# Designing a minibinder against ferric uptake regulation protein

How does a small protein take hold of a surface crowded with arginines? Their charges invite acidic partners, but water competes for every salt bridge. Among them lie tyrosines and small nonpolar side chains that offer a different kind of contact, so a binder has to balance charge against shape. Our target is the ferric uptake regulation protein of an Acidobacteriota bacterium. None of these binders has been made or tested, and every structure and binding effect is a prediction.

Target sequence: MHPPLATSLKVPPAGEENAQFRALLRRDGLRMTPERSIILEEIFKVEGHFQPDDLLVRFRTNGVRISRATIYRTLDLLVSCGLVRREIFTGGVHYERAHDVEGHAHHDHLVCISCSAIFEFHNSEIERLQEVVCREFDFEPHSHSHQISGLCAGCRQRAAAV

Starting binder, a helical design of 84 residues: MKVEDRDPDELEEYEFLLRLIKKYQSIMTKEEIERIFEKHGFTLEDIPYLSKEEMDKIIDDISDLHAPYWAKVYYEIKEELENQ

Predicted complex (target, then binder):
Amino acid sequence: MHPPLATSLKVPPAGEENAQFRALLRRDGLRMTPERSIILEEIFKVEGHFQPDDLLVRFRTNGVRISRATIYRTLDLLVSCGLVRREIFTGGVHYERAHDVEGHAHHDHLVCISCSAIFEFHNSEIERLQEVVCREFDFEPHSHSHQISGLCAGCRQRAAAV
Amino acid sequence: MKVEDRDPDELEEYEFLLRLIKKYQSIMTKEEIERIFEKHGFTLEDIPYLSKEEMDKIIDDISDLHAPYWAKVYYEIKEELENQ
Repeated sequence: MHPPLATSLKVPPAGEENAQFRALLRRDGLRMTPERSIILEEIFKVEGHFQPDDLLVRFRTNGVRISRATIYRTLDLLVSCGLVRREIFTGGVHYERAHDVEGHAHHDHLVCISCSAIFEFHNSEIERLQEVVCREFDFEPHSHSHQISGLCAGCRQRAAAV
Repeated sequence: MKVEDRDPDELEEYEFLLRLIKKYQSIMTKEEIERIFEKHGFTLEDIPYLSKEEMDKIIDDISDLHAPYWAKVYYEIKEELENQ
């Protein structure tokens, strides 16, 4: 016997995420429609950043009928409840889960200002130091975002060769 | 049953569709818009009676014609609806 796979990172959204979304919906007088549930589940299958049309393509490929407008509206709701983060990159607006499948926050990016490459990172010492700062102010953290802009290795090599 | 007597999600879709058609009238002729409706068996007069699913099909066809423009149109309509 092994524990339930509730800690498995490849199952549909856990009850906490579903409950969080339902709570927002109730606050706004909205219901958990089948379309909203399907979008939530699909977001947990997408790794990294995506655009709303990426979801649309996935749904159409699988014969699932959800309008483009419904996808946009649901993503806005998911951002409002903290399950999804909206970021502006070169090339337009992108979305990602607020946490990875292991529960680590998807807040931290390196962005190359020359070629627009995006590198996702997680560093437990950075996370720990953020907790120290919050404690010093008696601050309850709910989320954070960390973007470092600079030059990737390839662009640095080109600049050095000039 | 008219969409305005239905739940909030169906009413929101109805109001969205009306504004979408209005914005696209500067880009598409009435006949082009009517052709999209006729593809699904509807006329413009049917709009108050369409289900959410039926409205979704029409919205998708309109948005697919101008997919790169869609994000701008969506946020403009959302802002207009929030300000009325």

The binder meets the target with its helices 1, 4 and 5. Each design is built on the best one so far and compared with it. We call that reference the baseline.

## Helices 4 and 1

Does I58E send predicted binding up, down or nowhere?

Down, and a long way. The binder's I58, in helix 4, has no lasting contact with the target, yet with glutamate there the complex can no longer be modelled with confidence. Lost contacts cannot explain this. The isoleucine may support the binder's own fold, a job that a charged side chain would do poorly.

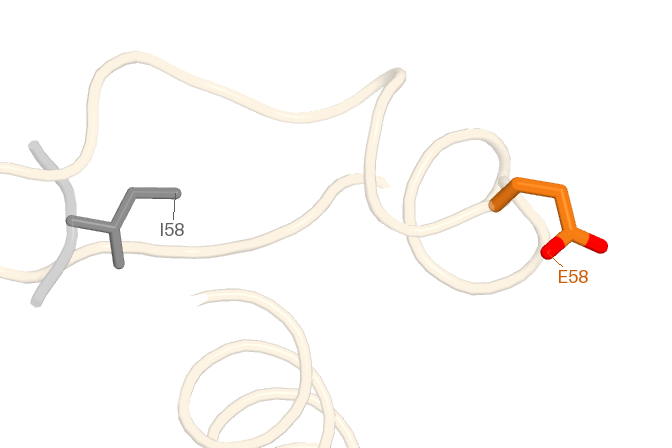
I58E is overlaid on the baseline pose with no target residue near enough to draw; in the close-ups, old side chains are gray, new ones orange and target residues blue. In every panel, a dashed line is a polar contact in that particular model; the discussion ignores those that don't recur across predictions.

What should we expect from E13I+F16H?

Probably much weaker binding. In helix 1 of the baseline, E13 forms a salt bridge with the target's R73, and F16 rests against the same arginine. The double mutant has no reliable placement on the target. One mutation removes a charge and the other makes a nonpolar ring smaller and more polar, and this design cannot tell us which matters.

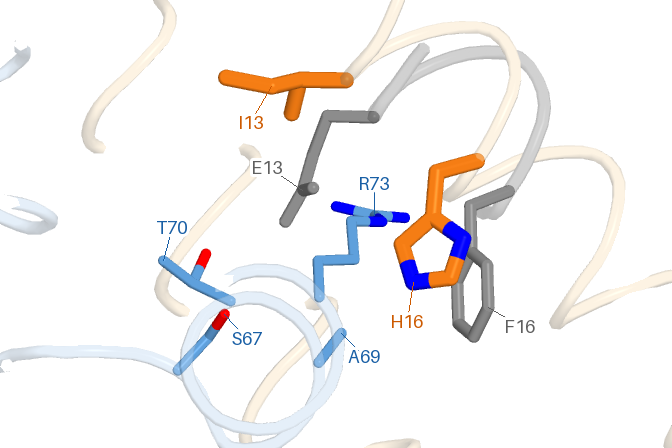
E13I+F16H is overlaid on the baseline pose, near the target's S67, A69, T70 and R73.

Is K52F likely to hurt the interaction?

No, it is predicted to help. The binder's K52, in helix 4, hydrogen-bonds to the target's T70, whereas F52 makes no persistent contact at all. The gains appear elsewhere: the binder's E13 picks up a salt bridge with the target's R36, and its Y74 a hydrogen bond to the backbone of the target's Y72. Perhaps removing a positive charge near so many arginines lets the binder settle better, though the contacts do not establish that. K52F enters the baseline.

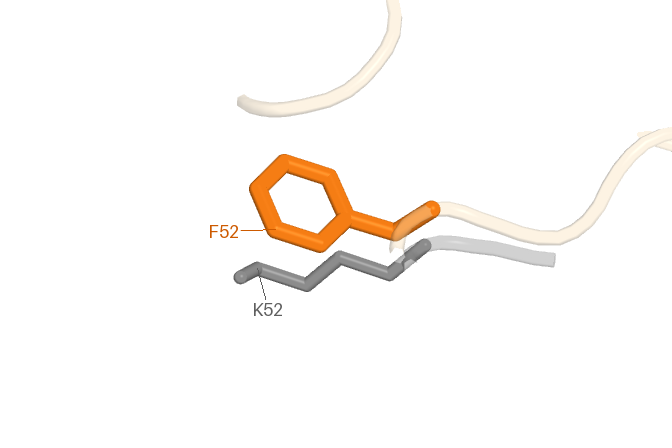
K52F is shown with the previous binder overlaid on the new pose and no target residue near enough to draw.

## The rings of helix 5 and the acids of helix 4

Does W70D help or hurt?

It hurts badly in the prediction. The binder's W70, in helix 5, lies against R68, A69 and Y72 of the target, and with aspartate in its place no dependable pose emerges. An acid might seem a natural partner for R68. The likelier reading is that this patch needs a broad nonpolar face, which can cover the alanine, the tyrosine ring and the arginine's hydrocarbon stem.

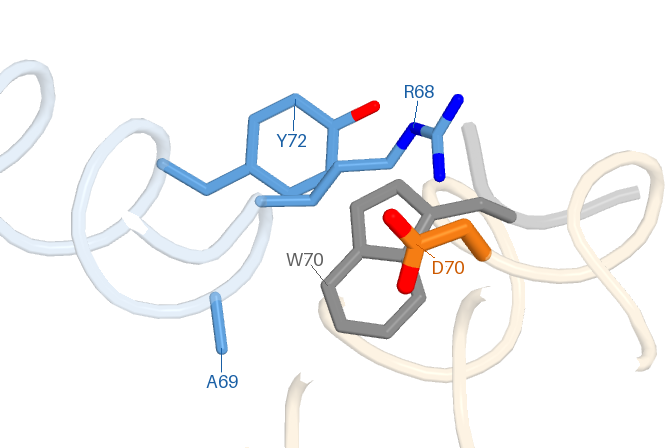
W70D is shown beside the target's R68, A69 and Y72.

Which way does D61N+Y74S move predicted binding: up, down or neither?

Sharply down. The binder's D61, in helix 4, has no regular partner on the target, but Y74 in helix 5 has several. It nestles against the target's Y72, R73 and D76, and hydrogen-bonds to D76 and the Y72 backbone. The mutant cannot be placed with confidence. Serine keeps a hydroxyl but loses the ring and its reach, which makes Y74S the natural suspect, although D61N may contribute.

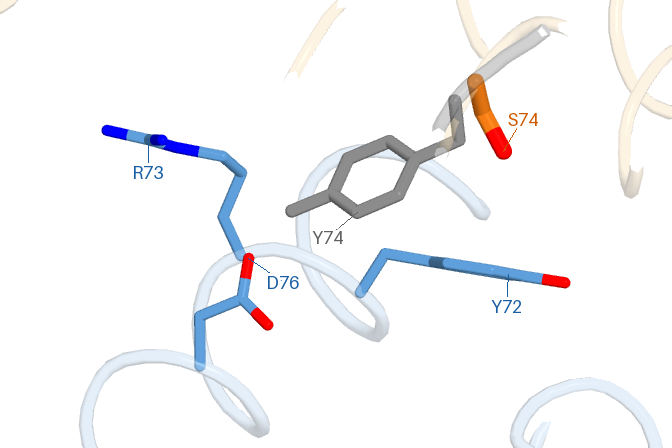
Y74S is overlaid on the baseline pose, near the target's Y72, R73 and D76.

What is the expected outcome of D56E?

Probably weaker binding. The binder's D56, in helix 4, hydrogen-bonds to S67 in a target loop. Glutamate keeps that bond, leans on the serine and adds a hydrogen bond to the target's T70. The binder's S63 also gains a backbone hydrogen bond to the target's R68. These extra contacts do not account for a loss. One possibility is that the longer, more flexible side chain costs more to hold in place than it earns.

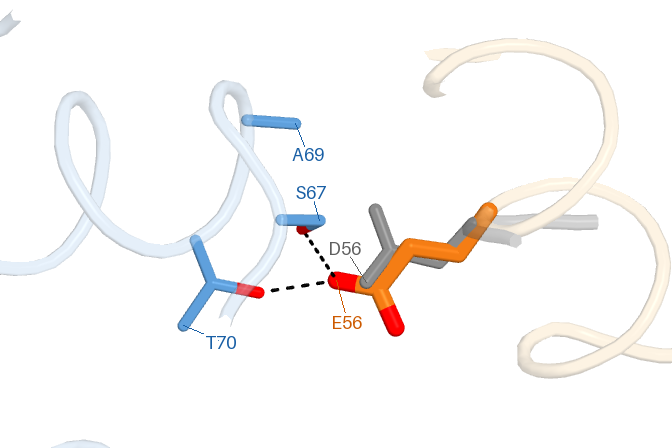
D56E is shown beside the target's S67, A69 and T70.

Would Y75L be likely to harm the interaction?

Yes, and the predicted loss is large. The binder's Y75, in helix 5, sits against the target's Y72 and reaches its strands, touching V93 and hydrogen-bonding to Y95. Leucine manages only to graze V93. Being hydrophobic is apparently not enough here, since leucine has neither the flat ring to lay against Y72 nor the hydroxyl to offer Y95.

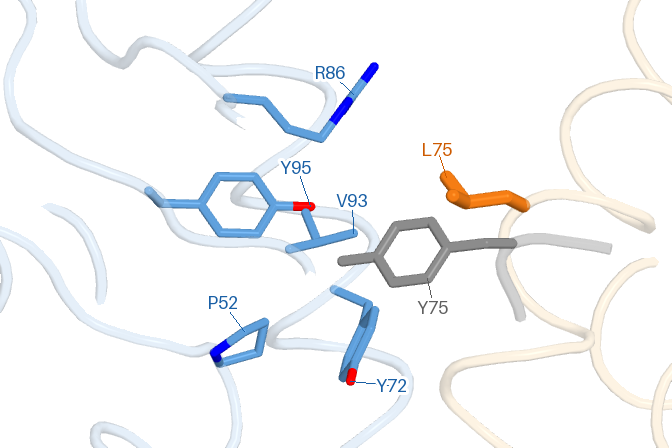
Y75L is shown among the target's P52, Y72, R86, V93 and Y95.

Is Y74Q a help or a hindrance?

A serious hindrance, by prediction. Glutamine still touches the target's Y72, but it gives up the tyrosine's hydrogen bonds and its contact with R73 and D76. The damage spreads: the binder's Y75 comes away from the target's Y72 and V93, and its E13 loses the salt bridge to R36. This suggests that the ring at position 74 helps seat the surrounding interface as well as making contacts of its own.

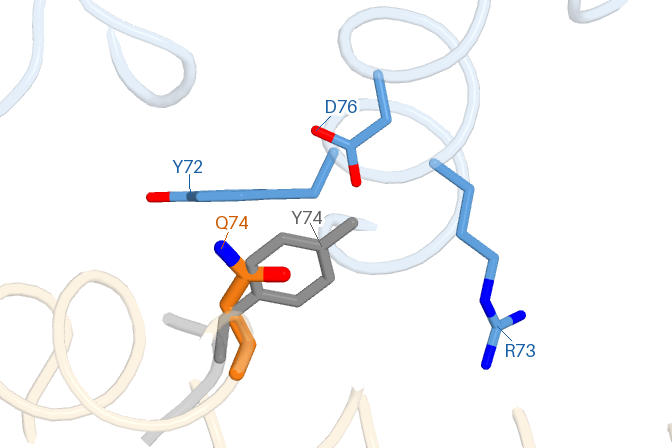
Y74Q is shown beside the target's Y72, R73 and D76.

With Y74P, does predicted binding rise, fall or stay level?

It falls steeply, and no trustworthy pose remains. Proline cannot reproduce the tyrosine's spread across the target's Y72, R73 and D76, or its hydrogen bond to that aspartate. It also lacks the backbone amide hydrogen that a helix relies on, so it may distort helix 5 as well.

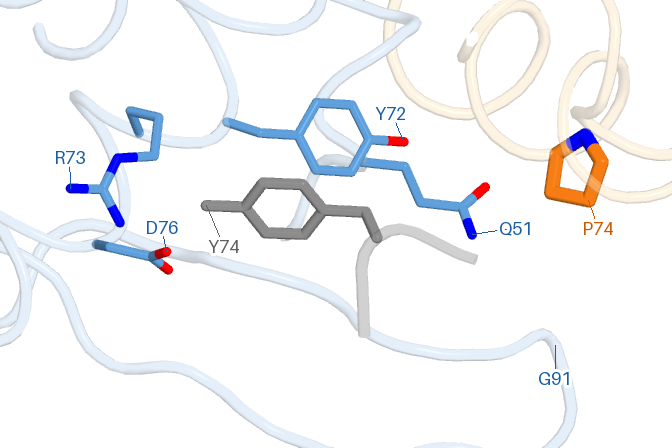
Y74P is overlaid on the baseline pose, near the target's Q51, Y72, R73, D76 and G91.

What outcome do we expect for D56M+Y74K?

Probably far weaker binding. Methionine replaces the binder's hydrogen-bonding partner for the target's S67, while lysine replaces the ring that covers Y72, R73 and D76. The model finds no convincing arrangement for the complex. Both positions have already proved sensitive to single mutations, so this design alone cannot divide the blame.

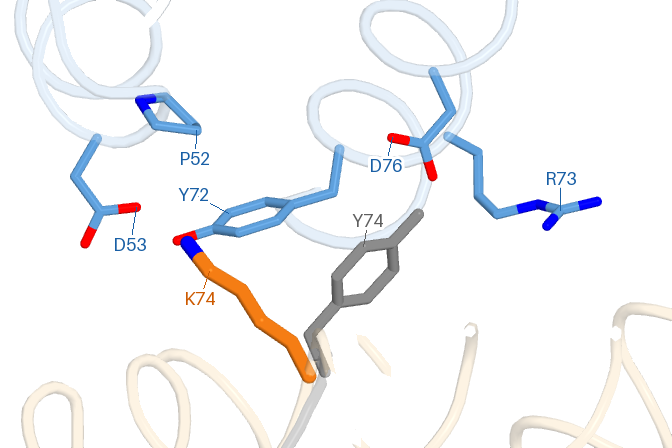
Y74K is overlaid on the baseline pose, near the target's P52, D53, Y72, R73 and D76.

## Along the flanks of helices 5 and 4

Is K78M likely to weaken the interaction?

No, predicted binding improves. The binder's K78, in helix 5, lies against the target's D76 and forms a salt bridge with it. Methionine only brushes D76 and R73, so the contacts alone do not explain the gain. An exposed salt bridge can be worth little in water, and the lysine may also be repelled by nearby R73, which a neutral side chain would avoid. K78M joins K52F in the baseline.

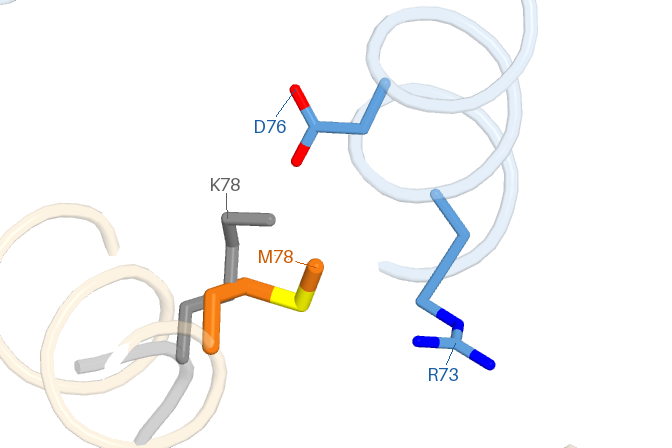
K78M is shown beside the target's R73 and D76.

Does A71E help or hurt?

Neither, as far as the prediction can tell. The binder's A71, in helix 5, makes only glancing contact with the target's Y72. Glutamate hydrogen-bonds to that tyrosine and settles against both it and V93. There is evidently room in the model for a larger residue, but the cost of drawing a carboxylate out of water may cancel the new contacts. The baseline keeps alanine.

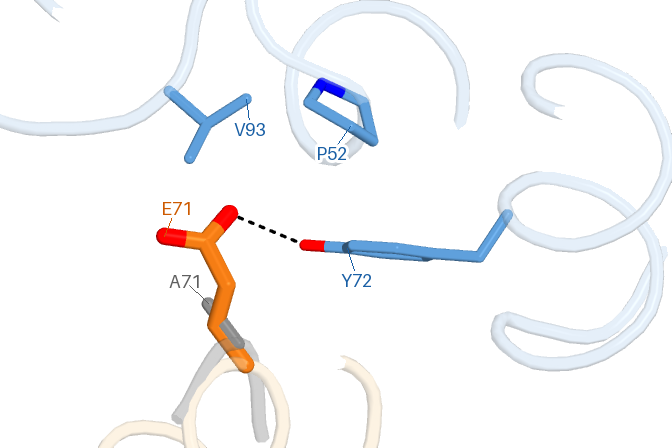
A71E is shown beside the target's P52, Y72 and V93.

Up, down or flat: what does K57R do to predicted binding?

It leaves it roughly flat. The binder's K57, in helix 4, rests against the target's R65, and arginine likewise puts a positive charge close to that residue. Exchanging one long cation for another probably changes little at this spot, and the lysine stays.

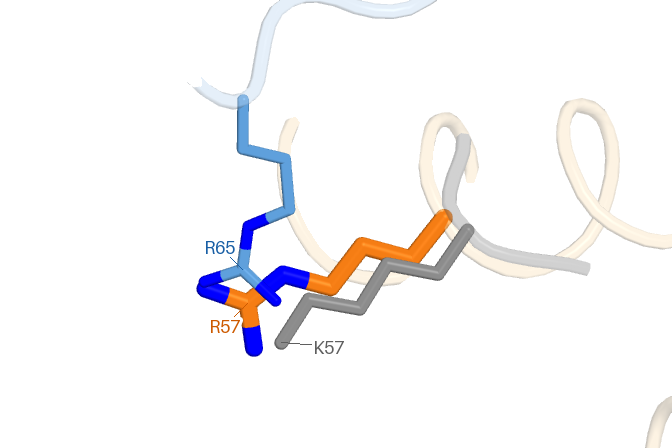
K57R is shown beside the target's R65.

What is the likely result of D60A+Y75K?

Probably a large loss of binding. The binder's D60, in helix 4, forms a salt bridge with the target's R60, touches S67 and hydrogen-bonds to the backbone of R68. The binder's Y75 provides the link to the target's Y72, V93 and Y95. With both replaced, the binder has no credible pose. Losing the tyrosine could be enough, as Y75L suggests, so we cannot measure the aspartate's share.

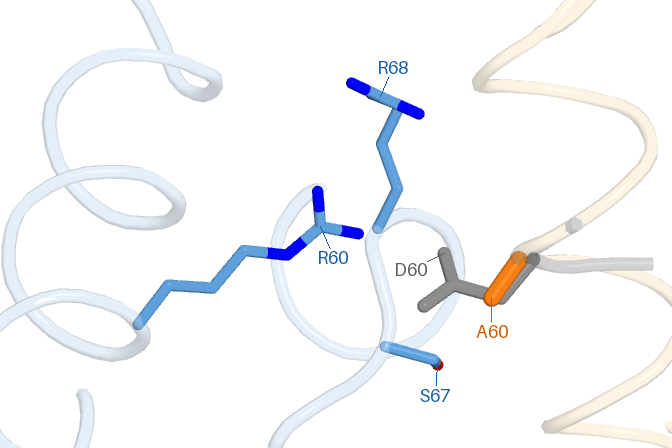
D60A is overlaid on the baseline pose, near the target's R60, S67 and R68.

Should we expect D64S to hurt the interaction?

No, predicted binding stays about the same. The binder's D64, in helix 4, forms salt bridges with the target's R60 and R68, whereas serine just skims R68. In helix 1, the binder's D7 also loses a salt bridge to the target's R31, and F16 loses touch with R73. Meanwhile the binder's S63 gains a backbone hydrogen bond to R68. Either that compensates, or the lost contacts contribute little. With nothing clearly gained, D64 remains.

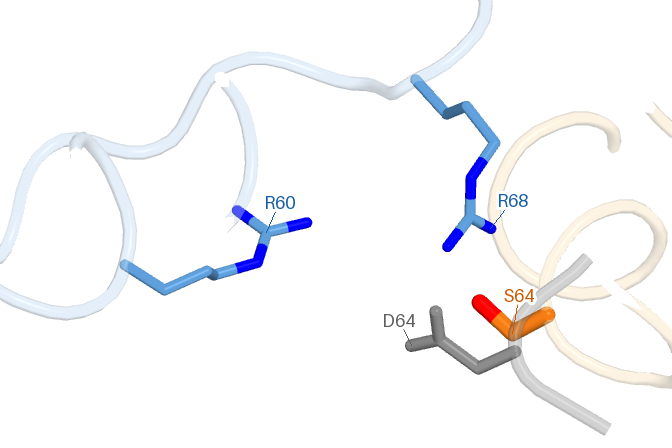
D64S is shown beside the target's R60 and R68.

## Facing the target from S67 to D76

Does Y74K on its own help or hurt?

It hurts, and the predicted drop is large. We might picture lysine pairing with the target's D76, to which the tyrosine hydrogen-bonds. Instead the binder adopts a different pose, and K74 forms a salt bridge with the target's D53, leaving the tyrosine's contacts with Y72, R73 and D76 behind. Charge seems a poor substitute for the ring, and Y74K needs no help from D56M to cause a severe loss.

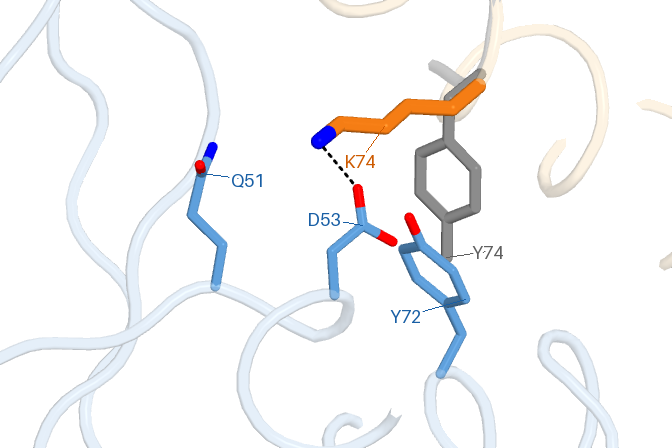
Y74K is shown near the target's Q51, D53 and Y72, with the baseline binder overlaid on the new pose.

Does D56H raise predicted binding, lower it or leave it alone?

It lowers it. Histidine preserves the hydrogen bond to the target's S67 and also presses against that serine, so again no missing contact explains the result. Glutamate keeps the charge and histidine largely gives it up, yet both are bigger than aspartate and both do worse. A reasonable inference is that this position favors a compact side chain.

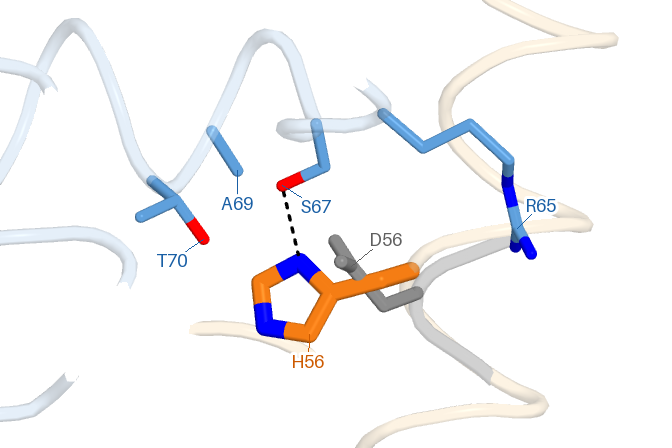
D56H is shown beside the target's R65, S67, A69 and T70.

What should we expect from E13I+W70F?

Probably stronger binding. Phenylalanine at binder position 70 covers the same target residues as tryptophan, R68, A69 and Y72, while I13 gives up the glutamate's salt bridge to R73 and has no stable target contact. Around them the interface adjusts. The binder's E12 comes to lie against R73, its S63 gains a backbone hydrogen bond to R68, and its Y74 shifts a hydrogen bond from the backbone of Y72 to that of R73. The binder's D9 loses contact with the target's L30, and F16 with R73.

The smaller ring may allow a better fit, but neither mutation is tried alone, so the credit belongs to the pair. Isoleucine 13 is at least tolerated here, which casts suspicion on F16H in the earlier double mutant. Both mutations enter the baseline.

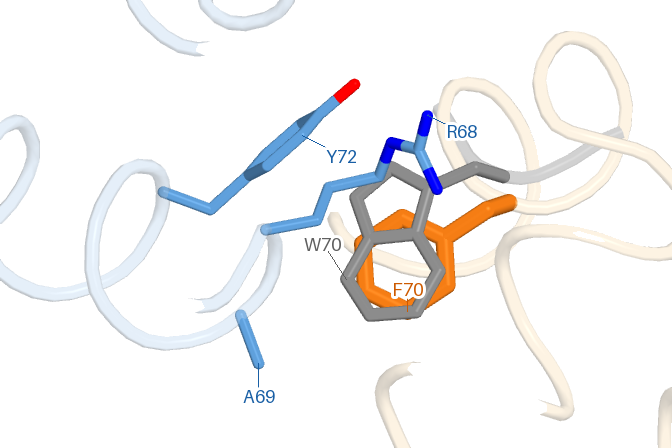
W70F is shown beside the target's R68, A69 and Y72.

## The whole interface

The best design carries E13I+K52F+W70F+K78M. Its interface is modelled with confidence, and it is predicted to bind far better than the starting binder.

Final sequence: MKVEDRDPDELEIYEFLLRLIKKYQSIMTKEEIERIFEKHGFTLEDIPYLSFEEMDKIIDDISDLHAPYFAKVYYEIMEELENQ

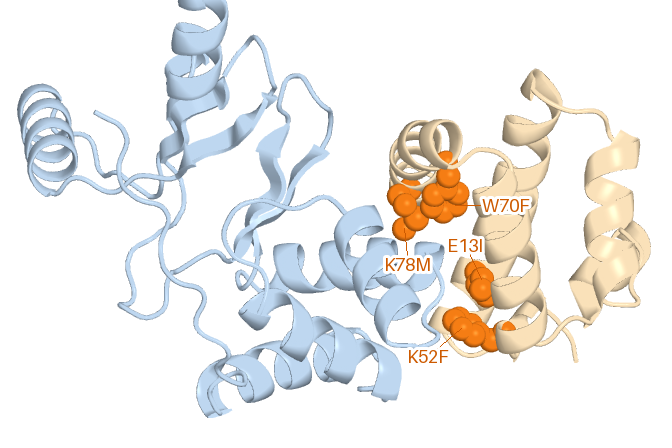
The final complex shows the target in pale blue, the binder in pale orange and the side chains that differ from the start as orange spheres.

So what does this target want? Above all, the predictions favor aromatic side chains on binder helix 5, gathered around the target's Y72. Position 70 suits phenylalanine or tryptophan over the target's R68 and A69. Positions 74 and 75 suit tyrosine, whose ring supplies surface while its hydroxyl can reach the target's D76 or Y95, respectively.

On helix 4, the predictions favor a short aspartate at 56 for the target's S67. The binder's D60, S63 and D64 engage the target's R60 and R68, though D64 appears dispensable and the other two are not tested alone. On helix 1, D9 and E12 pair with the target's R36 and R73. At binder positions 52 and 78, the nonpolar phenylalanine and methionine are favored over lysine, even at the price of a polar contact.

The predictions argue against nonaromatic replacements at 70, 74 and 75, larger side chains at 56, and an acid in place of I58. They also give little reason to add a hydrogen bond or salt bridge for its own sake, since several designs gain one with no improvement in predicted binding.